Substitutions in a nanobody against a DUF1330 protein

The target is a bacterial DUF1330 domain-containing protein: MPAYIVASGRIDDQDRFNVYMKGVADTMEPFGGKPLAVEDSAEVLEGHPPYPRVVVVEFPTMDDAKNWYHSNDYQAVLGHRLASSEHVLYVMNGFGPSE

The starting nanobody, numbered sequentially rather than by an antibody scheme: QVQLQESGGGLVQAGGSLRLSCAASGSLSSNYRGGWYRQAPGKQRELVAVIGLKKTAYADSVKGRFTISRDNAKNTVYLQMDSLRPEDTAVYYCNAVDLSGRYRSYWGQGTQVTVSS

Predicted structure:
């Protein structure tokens, strides 16, 4: 069953955050990770979300998503995100494959 | 139907090497993420290594000692295990996820690796 990382955040230091962004995609590939959407300023349809940035990444399984997050390669670039931004991250199960 | 079959496990002295193989039968395309997991008695199953289409990743405990590779012509994934330690003792499971379809996940039955001190 696919799993989804859903992240929302605010970028405070764009130059340092760009270092994170240049490295992150390569960390996802061995786990089958696929970015579905990255929006630095998502359009608000309702409510008052605390952060403007929204990211959705798909992984083939929940184990793949969690193993990616805890992987050495991801953790090695994570410091750049933590120092340059504030994000919340969720991991959630998808509904599984359709016909 | 896809079936995964591990081979190459066994008993080895600490410091030794083993090579595990995971052969896929059936309709698995070459567009898959391969992987090895292990489970020691009384512990949770843990990731050992994964291999995508381009890159690999390893658990901290095996990085530098184990190498995952693949042969797409044979639909086979390998785990070369060098500098084995007693704490590597576990049942090793092959895992493959089909990336071209609906993320079907396949597991082998497991192969025992025992490292004597």

All structures and binding outcomes here are computational predictions, not laboratory measurements.

Round 1 makes G52W, K55Y, L99W and R102Q in the nanobody, and computed binding goes down sharply, leaving no reliable model of the complex. In the starting design, CDR2 residue Gly52 grazes the target's Glu29 and Pro30, while Lys55 rests on the target's Asp26 and Pro30. In CDR3, Leu99 and Arg102 lie against the target's Pro60 and Pro97, respectively. Three new aromatic side chains may crowd this surface. The starting design remains the parent, the best so far.

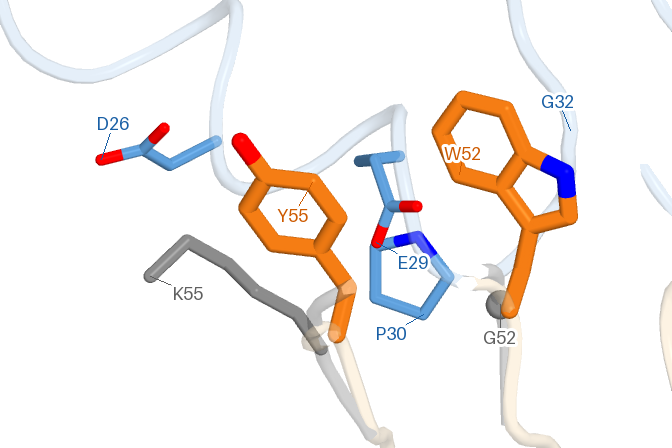
K55Y and G52W on the parent's pose near target Asp26, Glu29 and Pro30, with old side chains gray, new ones orange and target residues blue. Only one of the repeated predictions is pictured each time, with dashes for its possible hydrogen bonds; the description keeps to bonds found in a majority of the models.

Round 2 brings L53S, K55R, T56A and S105E, which are expected to enhance affinity. In CDR2, Ser53 and Arg55 keep their backbone hydrogen bonds to the target's Glu29. Ser53 adds another bond to it, and Arg55 gains a salt bridge with the target's Asp26. Ala56 remains peripheral, CDR3 residue Glu105 now brushes the target's Thr61, and the nanobody's Leu99 reaches the target's Gly32. The new polar contacts plausibly suit this acidic patch, though no substitution is tested alone. All four pass into the new parent.

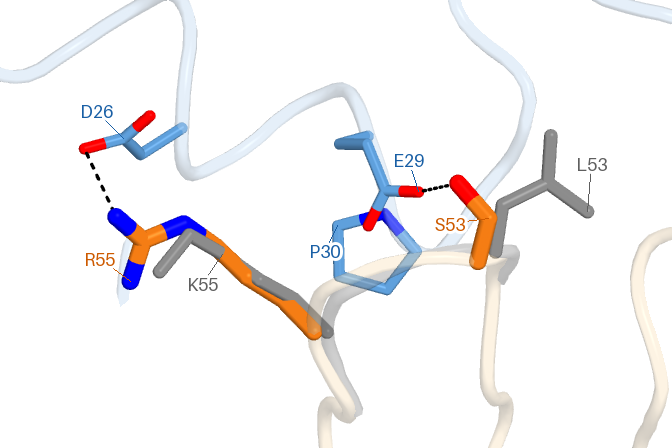
K55R and L53S beside target Asp26, Glu29 and Pro30.

With G52S and Y103R in round 3, computed binding goes down. CDR3 residue Tyr103 lay against the target's Pro2, Glu58 and Pro60 and hydrogen-bonded to Glu58. Arginine makes a salt bridge with Glu58, but gives up the prolines and approaches the target's like-charged Lys34. Ser52 gains a hydrogen bond to the target's Glu29, yet the nanobody's Ser53 and Lys54 lose theirs. The new bonds seem to cost more than they provide, and the parent stays.

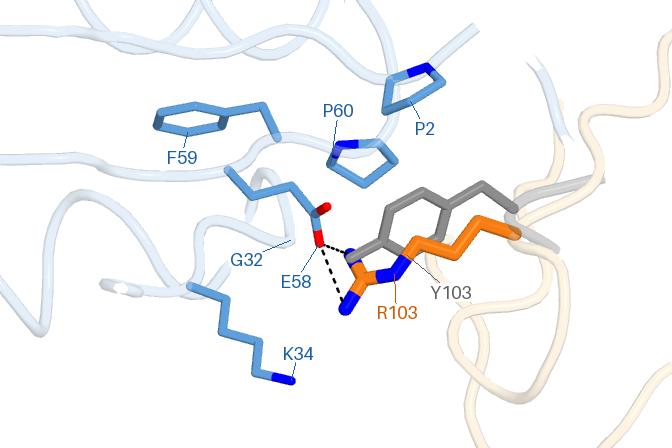
Y103R among target Pro2, Lys34, Glu58 and Pro60.

Round 4 combines R55S, Y103G and E105D and is expected to reduce affinity. Ser55 gains a hydrogen bond to the target's Glu29 but loses arginine's contacts with Asp26 and Pro30. Gly103 only skims the target's Pro60, while Asp105 settles against the target's Thr61. The gains may not cover the removal of two large side chains in this setting, so the variant is dropped.

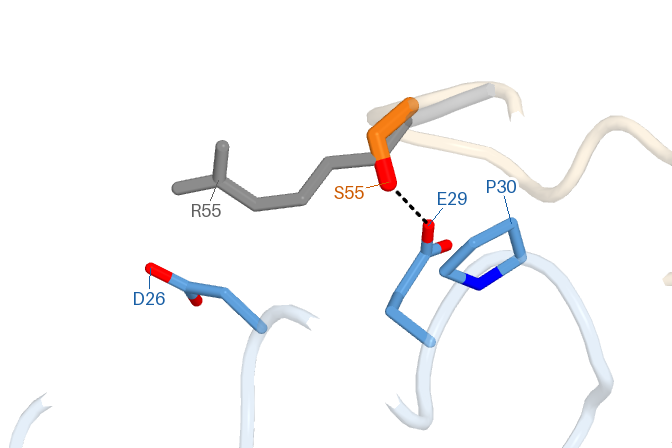
R55S next to target Asp26, Glu29 and Pro30.

Computed binding goes down steeply in round 5, after V50T, Y58L, R102Y and Y103F. CDR2 residue Val50 sits on the target's Pro30 and Phe31, a nonpolar patch that may suit threonine's hydroxyl poorly. Tyrosine at 102 cannot keep the parent's salt bridge to the target's Glu99, and phenylalanine at 103 lacks the hydroxyl for bonding to the target's Glu58. The nanobody's Tyr58 had no stable contact. No dependable pose emerges to separate these effects, and none of the substitutions is kept.

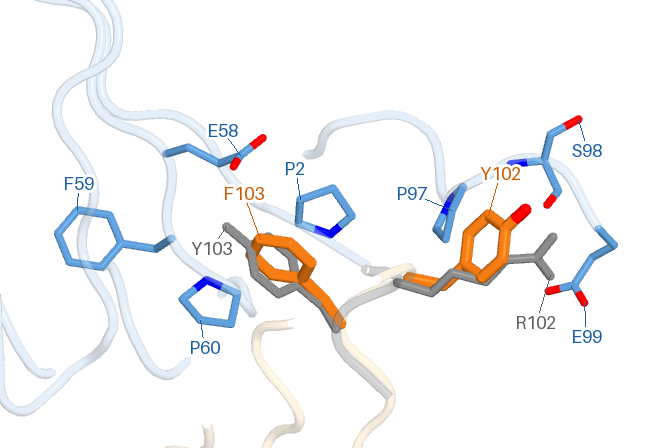
Y103F and R102Y overlaid on the parent's pose near target Pro2, Glu58, Pro60 and Glu99.

Round 6 pairs G52M with R102K, which is expected to reduce affinity greatly. Lysine preserves the charge with which Arg102 engages the target's Glu99, though perhaps not its hydrogen bond to the backbone of the target's Ser98. Methionine is the more drastic change, adding a long side chain where glycine already lies close to the target. The placement of the nanobody becomes uncertain, and the parent stands.

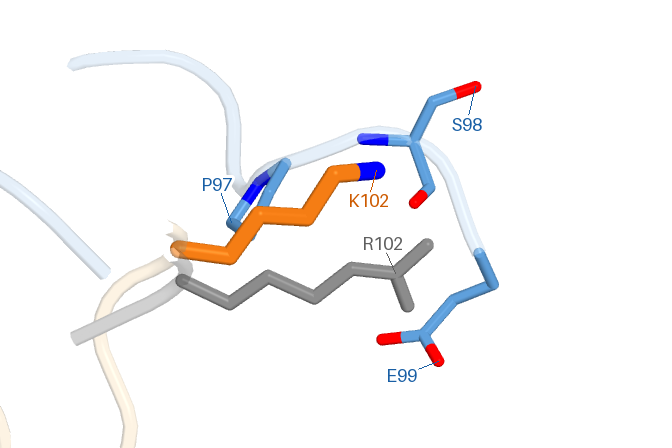
R102K on the parent's pose beside target Pro97, Ser98 and Glu99.

In round 7, R33E, K54R, L99F and Y103H make computed binding go down heavily. CDR1 residue Arg33 lies on the target's Pro30 and Phe31 and forms a salt bridge with its Asp64, so glutamate would probably turn attraction into repulsion. The other substitutions alter side chains touching the target's Glu29, Gly32 and Pro60 and may contribute. This variant has no trustworthy pose and is set aside.

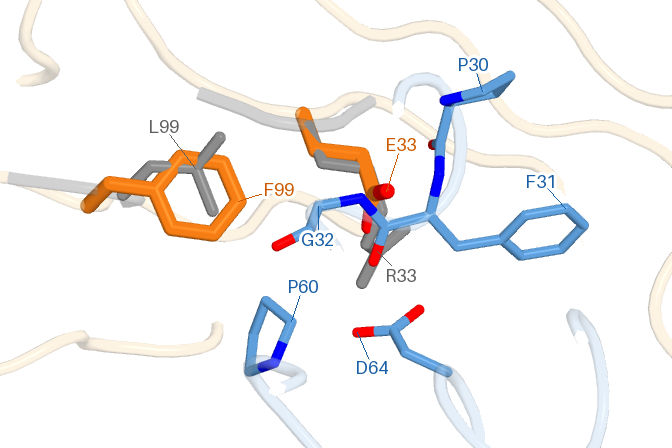
R33E and L99F on the parent's pose near target Phe31, Gly32, Pro60 and Asp64.

G52V and R102S, in round 8, are expected to reduce affinity by a wide margin. Valine branches right beside the CDR2 backbone, where room next to the target's Pro30 looks scarce, and serine cannot reproduce the salt bridge to the target's Glu99. Either could explain why no convincing complex forms. The parent is unchanged.

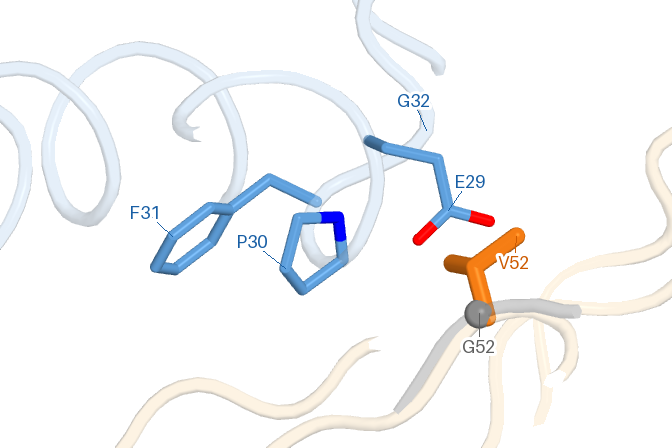
G52V overlaid on the parent's pose by target Glu29, Pro30 and Phe31.

Round 9 tests G52M with V97R, and computed binding goes far down, without a reliable pose. CDR3 residue Val97 makes a compact nonpolar contact with the target's Pro60, where a long, charged arginine may fit badly. Since this variant leaves the nanobody's Arg102 intact, suspicion grows around Gly52, although it has not been changed alone. Both substitutions are discarded.

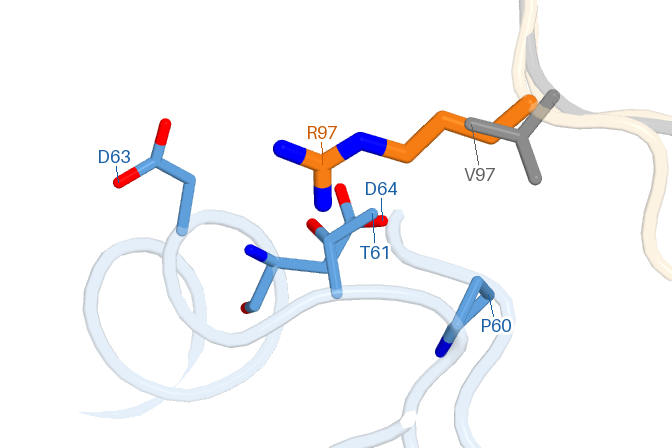
V97R on the parent's pose near target Pro60, Thr61, Asp63 and Asp64.

Round 10 introduces V50Y, R55L, A59N and R102F, a set expected to reduce affinity severely. Tyrosine may be too large for valine's place against the target's Pro30 and Phe31, while Leu55 and Phe102 cannot form the salt bridges to the target's Asp26 and Glu99. The nanobody's Ala59 had no lasting contact. With no credible pose these remain inferences, and the parent is retained.

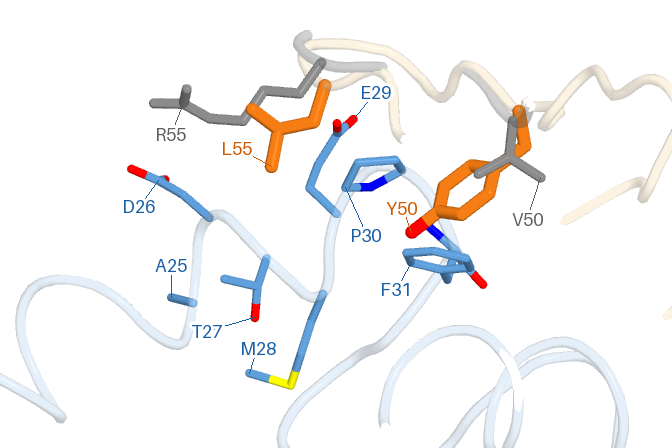
R55L and V50Y on the parent's pose along target Asp26, Glu29, Pro30 and Phe31.

After V50A, G52A, S53G and L99F in round 11, computed binding goes down drastically and the pose is unresolved. Ala50 offers less surface to the target's Pro30 and Phe31, Gly53 lacks serine's hydroxyl for the target's Glu29, and Phe99 adds bulk by the target's Gly32 and Pro60. Even alanine at 52 might disturb a loop shape that depends on glycine. Nothing is carried forward.

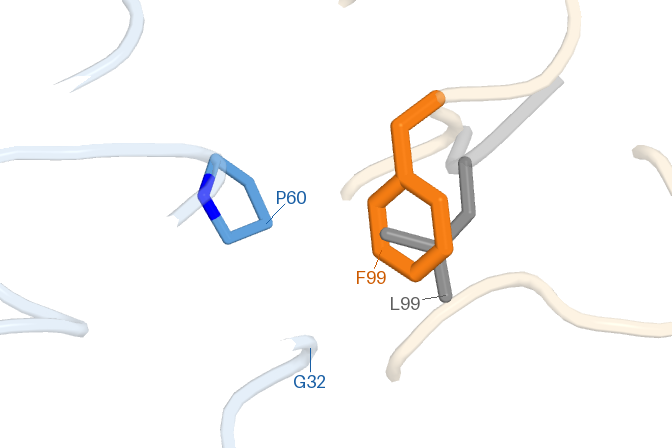
L99F overlaid on the parent's pose beside target Gly32 and Pro60.

Round 12 makes S53L, V97A and Y103G, and computed binding goes up. The restored Leu53 loses serine's extra hydrogen bond but keeps the backbone bond to the target's Glu29. Ala97 still touches the target's Pro60, Leu99 leaves it, and Glu105 now rests on the target's Thr61. Gly103 surrenders the bond to the target's Glu58 and only grazes Met1, Pro2 and Pro60. These contacts do not readily explain the gain. Y103G also appeared in round 4, so its companions apparently matter, perhaps by letting CDR3 settle differently. This variant becomes the parent.

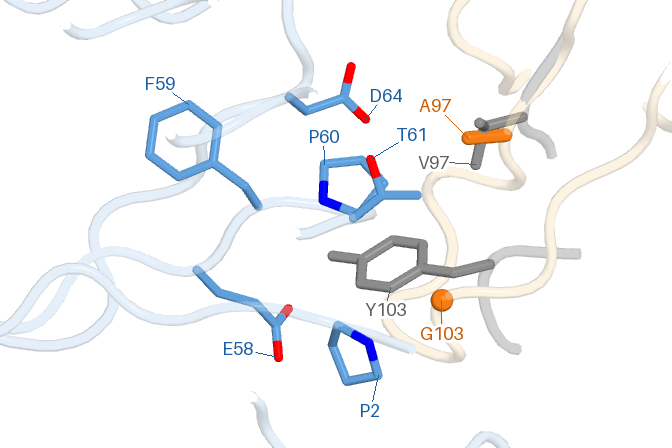
Y103G and V97A near target Pro2, Glu58, Pro60 and Thr61.

R33N, G52Y, A57V and G101Y follow in round 13 and are expected to reduce affinity strongly. Asn33 has no charge to pair with the target's Asp64, while Tyr52 and Val57 enlarge small CDR2 residues facing the target's Pro30. CDR3 residue Gly101 had no consistent contact. A lost salt bridge and crowding could both underlie the lack of a dependable pose, and the parent stays.

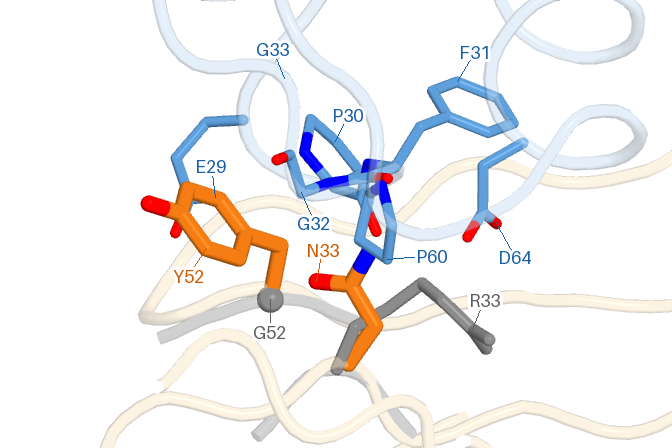
R33N and G52Y on the parent's pose near target Glu29, Pro30, Phe31 and Asp64.

In round 14, I51S, G52N and R104K send computed binding down a long way, with no secure pose. CDR2 residue Ile51 hardly meets the target's Pro30, but may support the loop from within, so replacing it and Gly52 could distort CDR2. Lys104 keeps the charge of a CDR3 arginine that lies against the target's Glu99. The variant is not adopted.

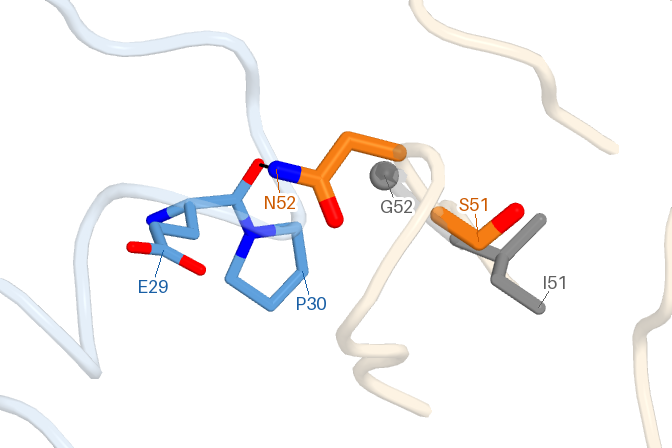
G52N and I51S beside target Glu29 and Pro30.

Round 15 applies G52R, R55W and A97L, with a large expected reduction in affinity. Tryptophan cannot keep Arg55's salt bridge to the target's Asp26, and leucine adds bulk against the target's Pro60. Arginine at 52 might complement the target's Glu29 in charge, but probably lacks room. No reliable complex is modelled, and the parent remains.

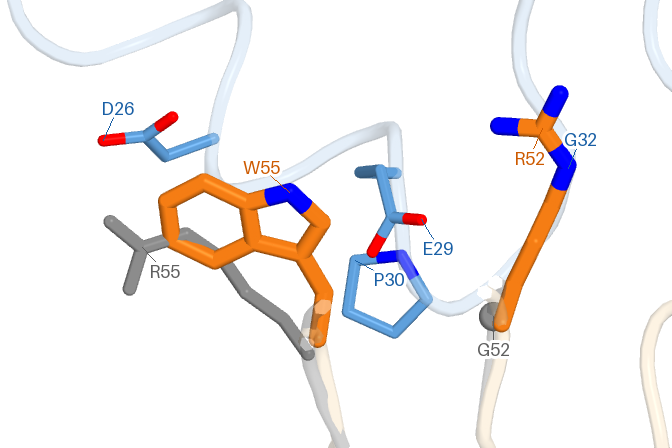
R55W and G52R on the parent's pose near target Asp26, Glu29 and Pro30.

With I51V, L53F and A56E in round 16, computed binding goes down markedly. Leu53 binds the target's Glu29 through its backbone, which phenylalanine could also do, and the nanobody's Ile51 and Ala56 only skim the target's Pro30. Such light contacts do not explain the loss of a believable pose, though a changed loop shape or extra negative charge near an acidic surface might. All three are dropped.

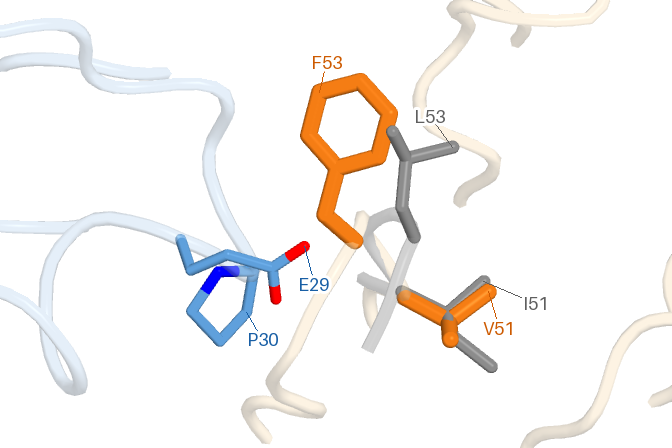
L53F and I51V overlaid on the parent's pose by target Glu29 and Pro30.

Round 17 combines R55G, A56T, A97V and G103Y and is expected to reduce affinity dramatically, leaving the pose undefined. The last three restore starting residues, which makes Gly55 the main suspect. Glycine removes the side chain that met the target's Asp26 and Pro30, and may loosen the backbone that bonds to Glu29. The parent is kept.

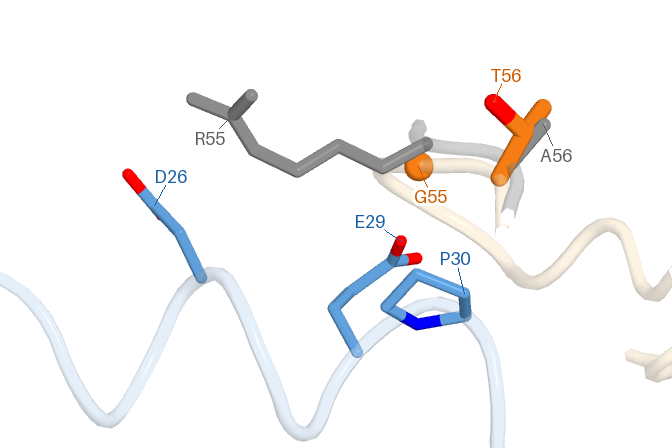
R55G and A56T on the parent's pose near target Asp26, Glu29 and Pro30.

Round 18 makes R55S and S100D, and computed binding goes up. Ser55 trades the salt bridge with the target's Asp26 for a second hydrogen bond to Glu29. CDR3 residue Asp100, like the serine before it, has no stable contact. Two backbone-to-backbone hydrogen bonds appear, from the nanobody's Gly52 to the target's Pro30 and from its Gly103 to the target's Met1, suggesting that both loops sit more snugly. R55S was also part of round 4, so any benefit seems to depend on context. Both substitutions are kept.

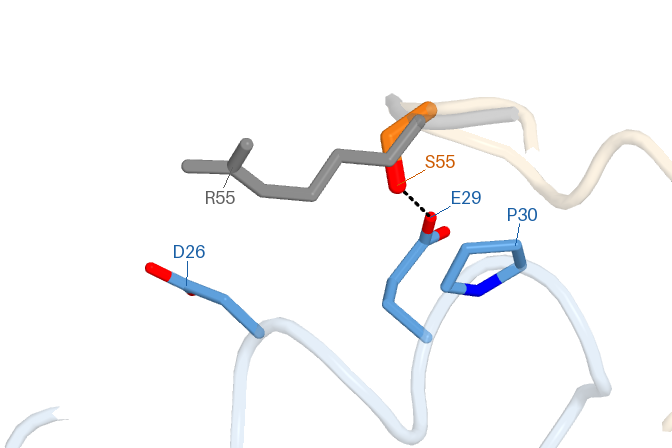
R55S beside target Asp26, Glu29 and Pro30.

The round 18 design is the best overall. It differs from the start by K55S, T56A, V97A, S100D, Y103G and S105E, has a confidently modelled interface, and is predicted to bind far better: QVQLQESGGGLVQAGGSLRLSCAASGSLSSNYRGGWYRQAPGKQRELVAVIGLKSAAYADSVKGRFTISRDNAKNTVYLQMDSLRPEDTAVYYCNAADLDGRGREYWGQGTQVTVSS

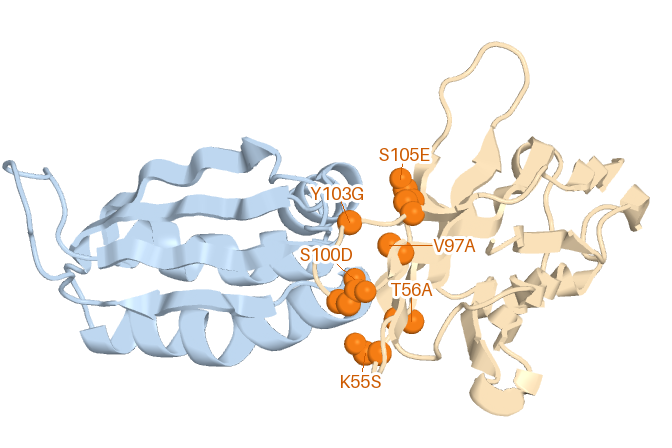
The whole final complex, with the target pale blue, the nanobody pale orange and side chains that differ from the start as orange spheres.

For this target, the predictions favor a CDR2 that fits closely against the helix bearing Glu29, Pro30 and Phe31. Nanobody positions 53 to 55 bond to Glu29 through their backbones, with serine at 55 adding its hydroxyl, while Val50 and Ala57 provide compact nonpolar cover for Pro30 and Phe31. Glycine appears preferred at 52, since every variant replacing it fared worse, although always alongside other substitutions.

Around that core, the nanobody's Arg33 supplies a positive charge for the target's Asp64. Framework residues Tyr37 and Leu47 meet the target's Asn67, and the nanobody's Asp60 and Lys63 pair with the target's Asn72 and Asp73, though these four were never varied. In CDR3, the favored combination has small residues at 97 and 103, beside the target's Pro60 and Met1, with Leu99 on the target's Gly32 and Glu105 on its Thr61. The predictions argue against bulk at nanobody positions 50, 52 and 97, loss of the positive charge at 33, replacement of Arg102, and glycine or large hydrophobic residues at 55. Overall, they favor a close backbone fit over simply adding larger side chains or more salt bridges.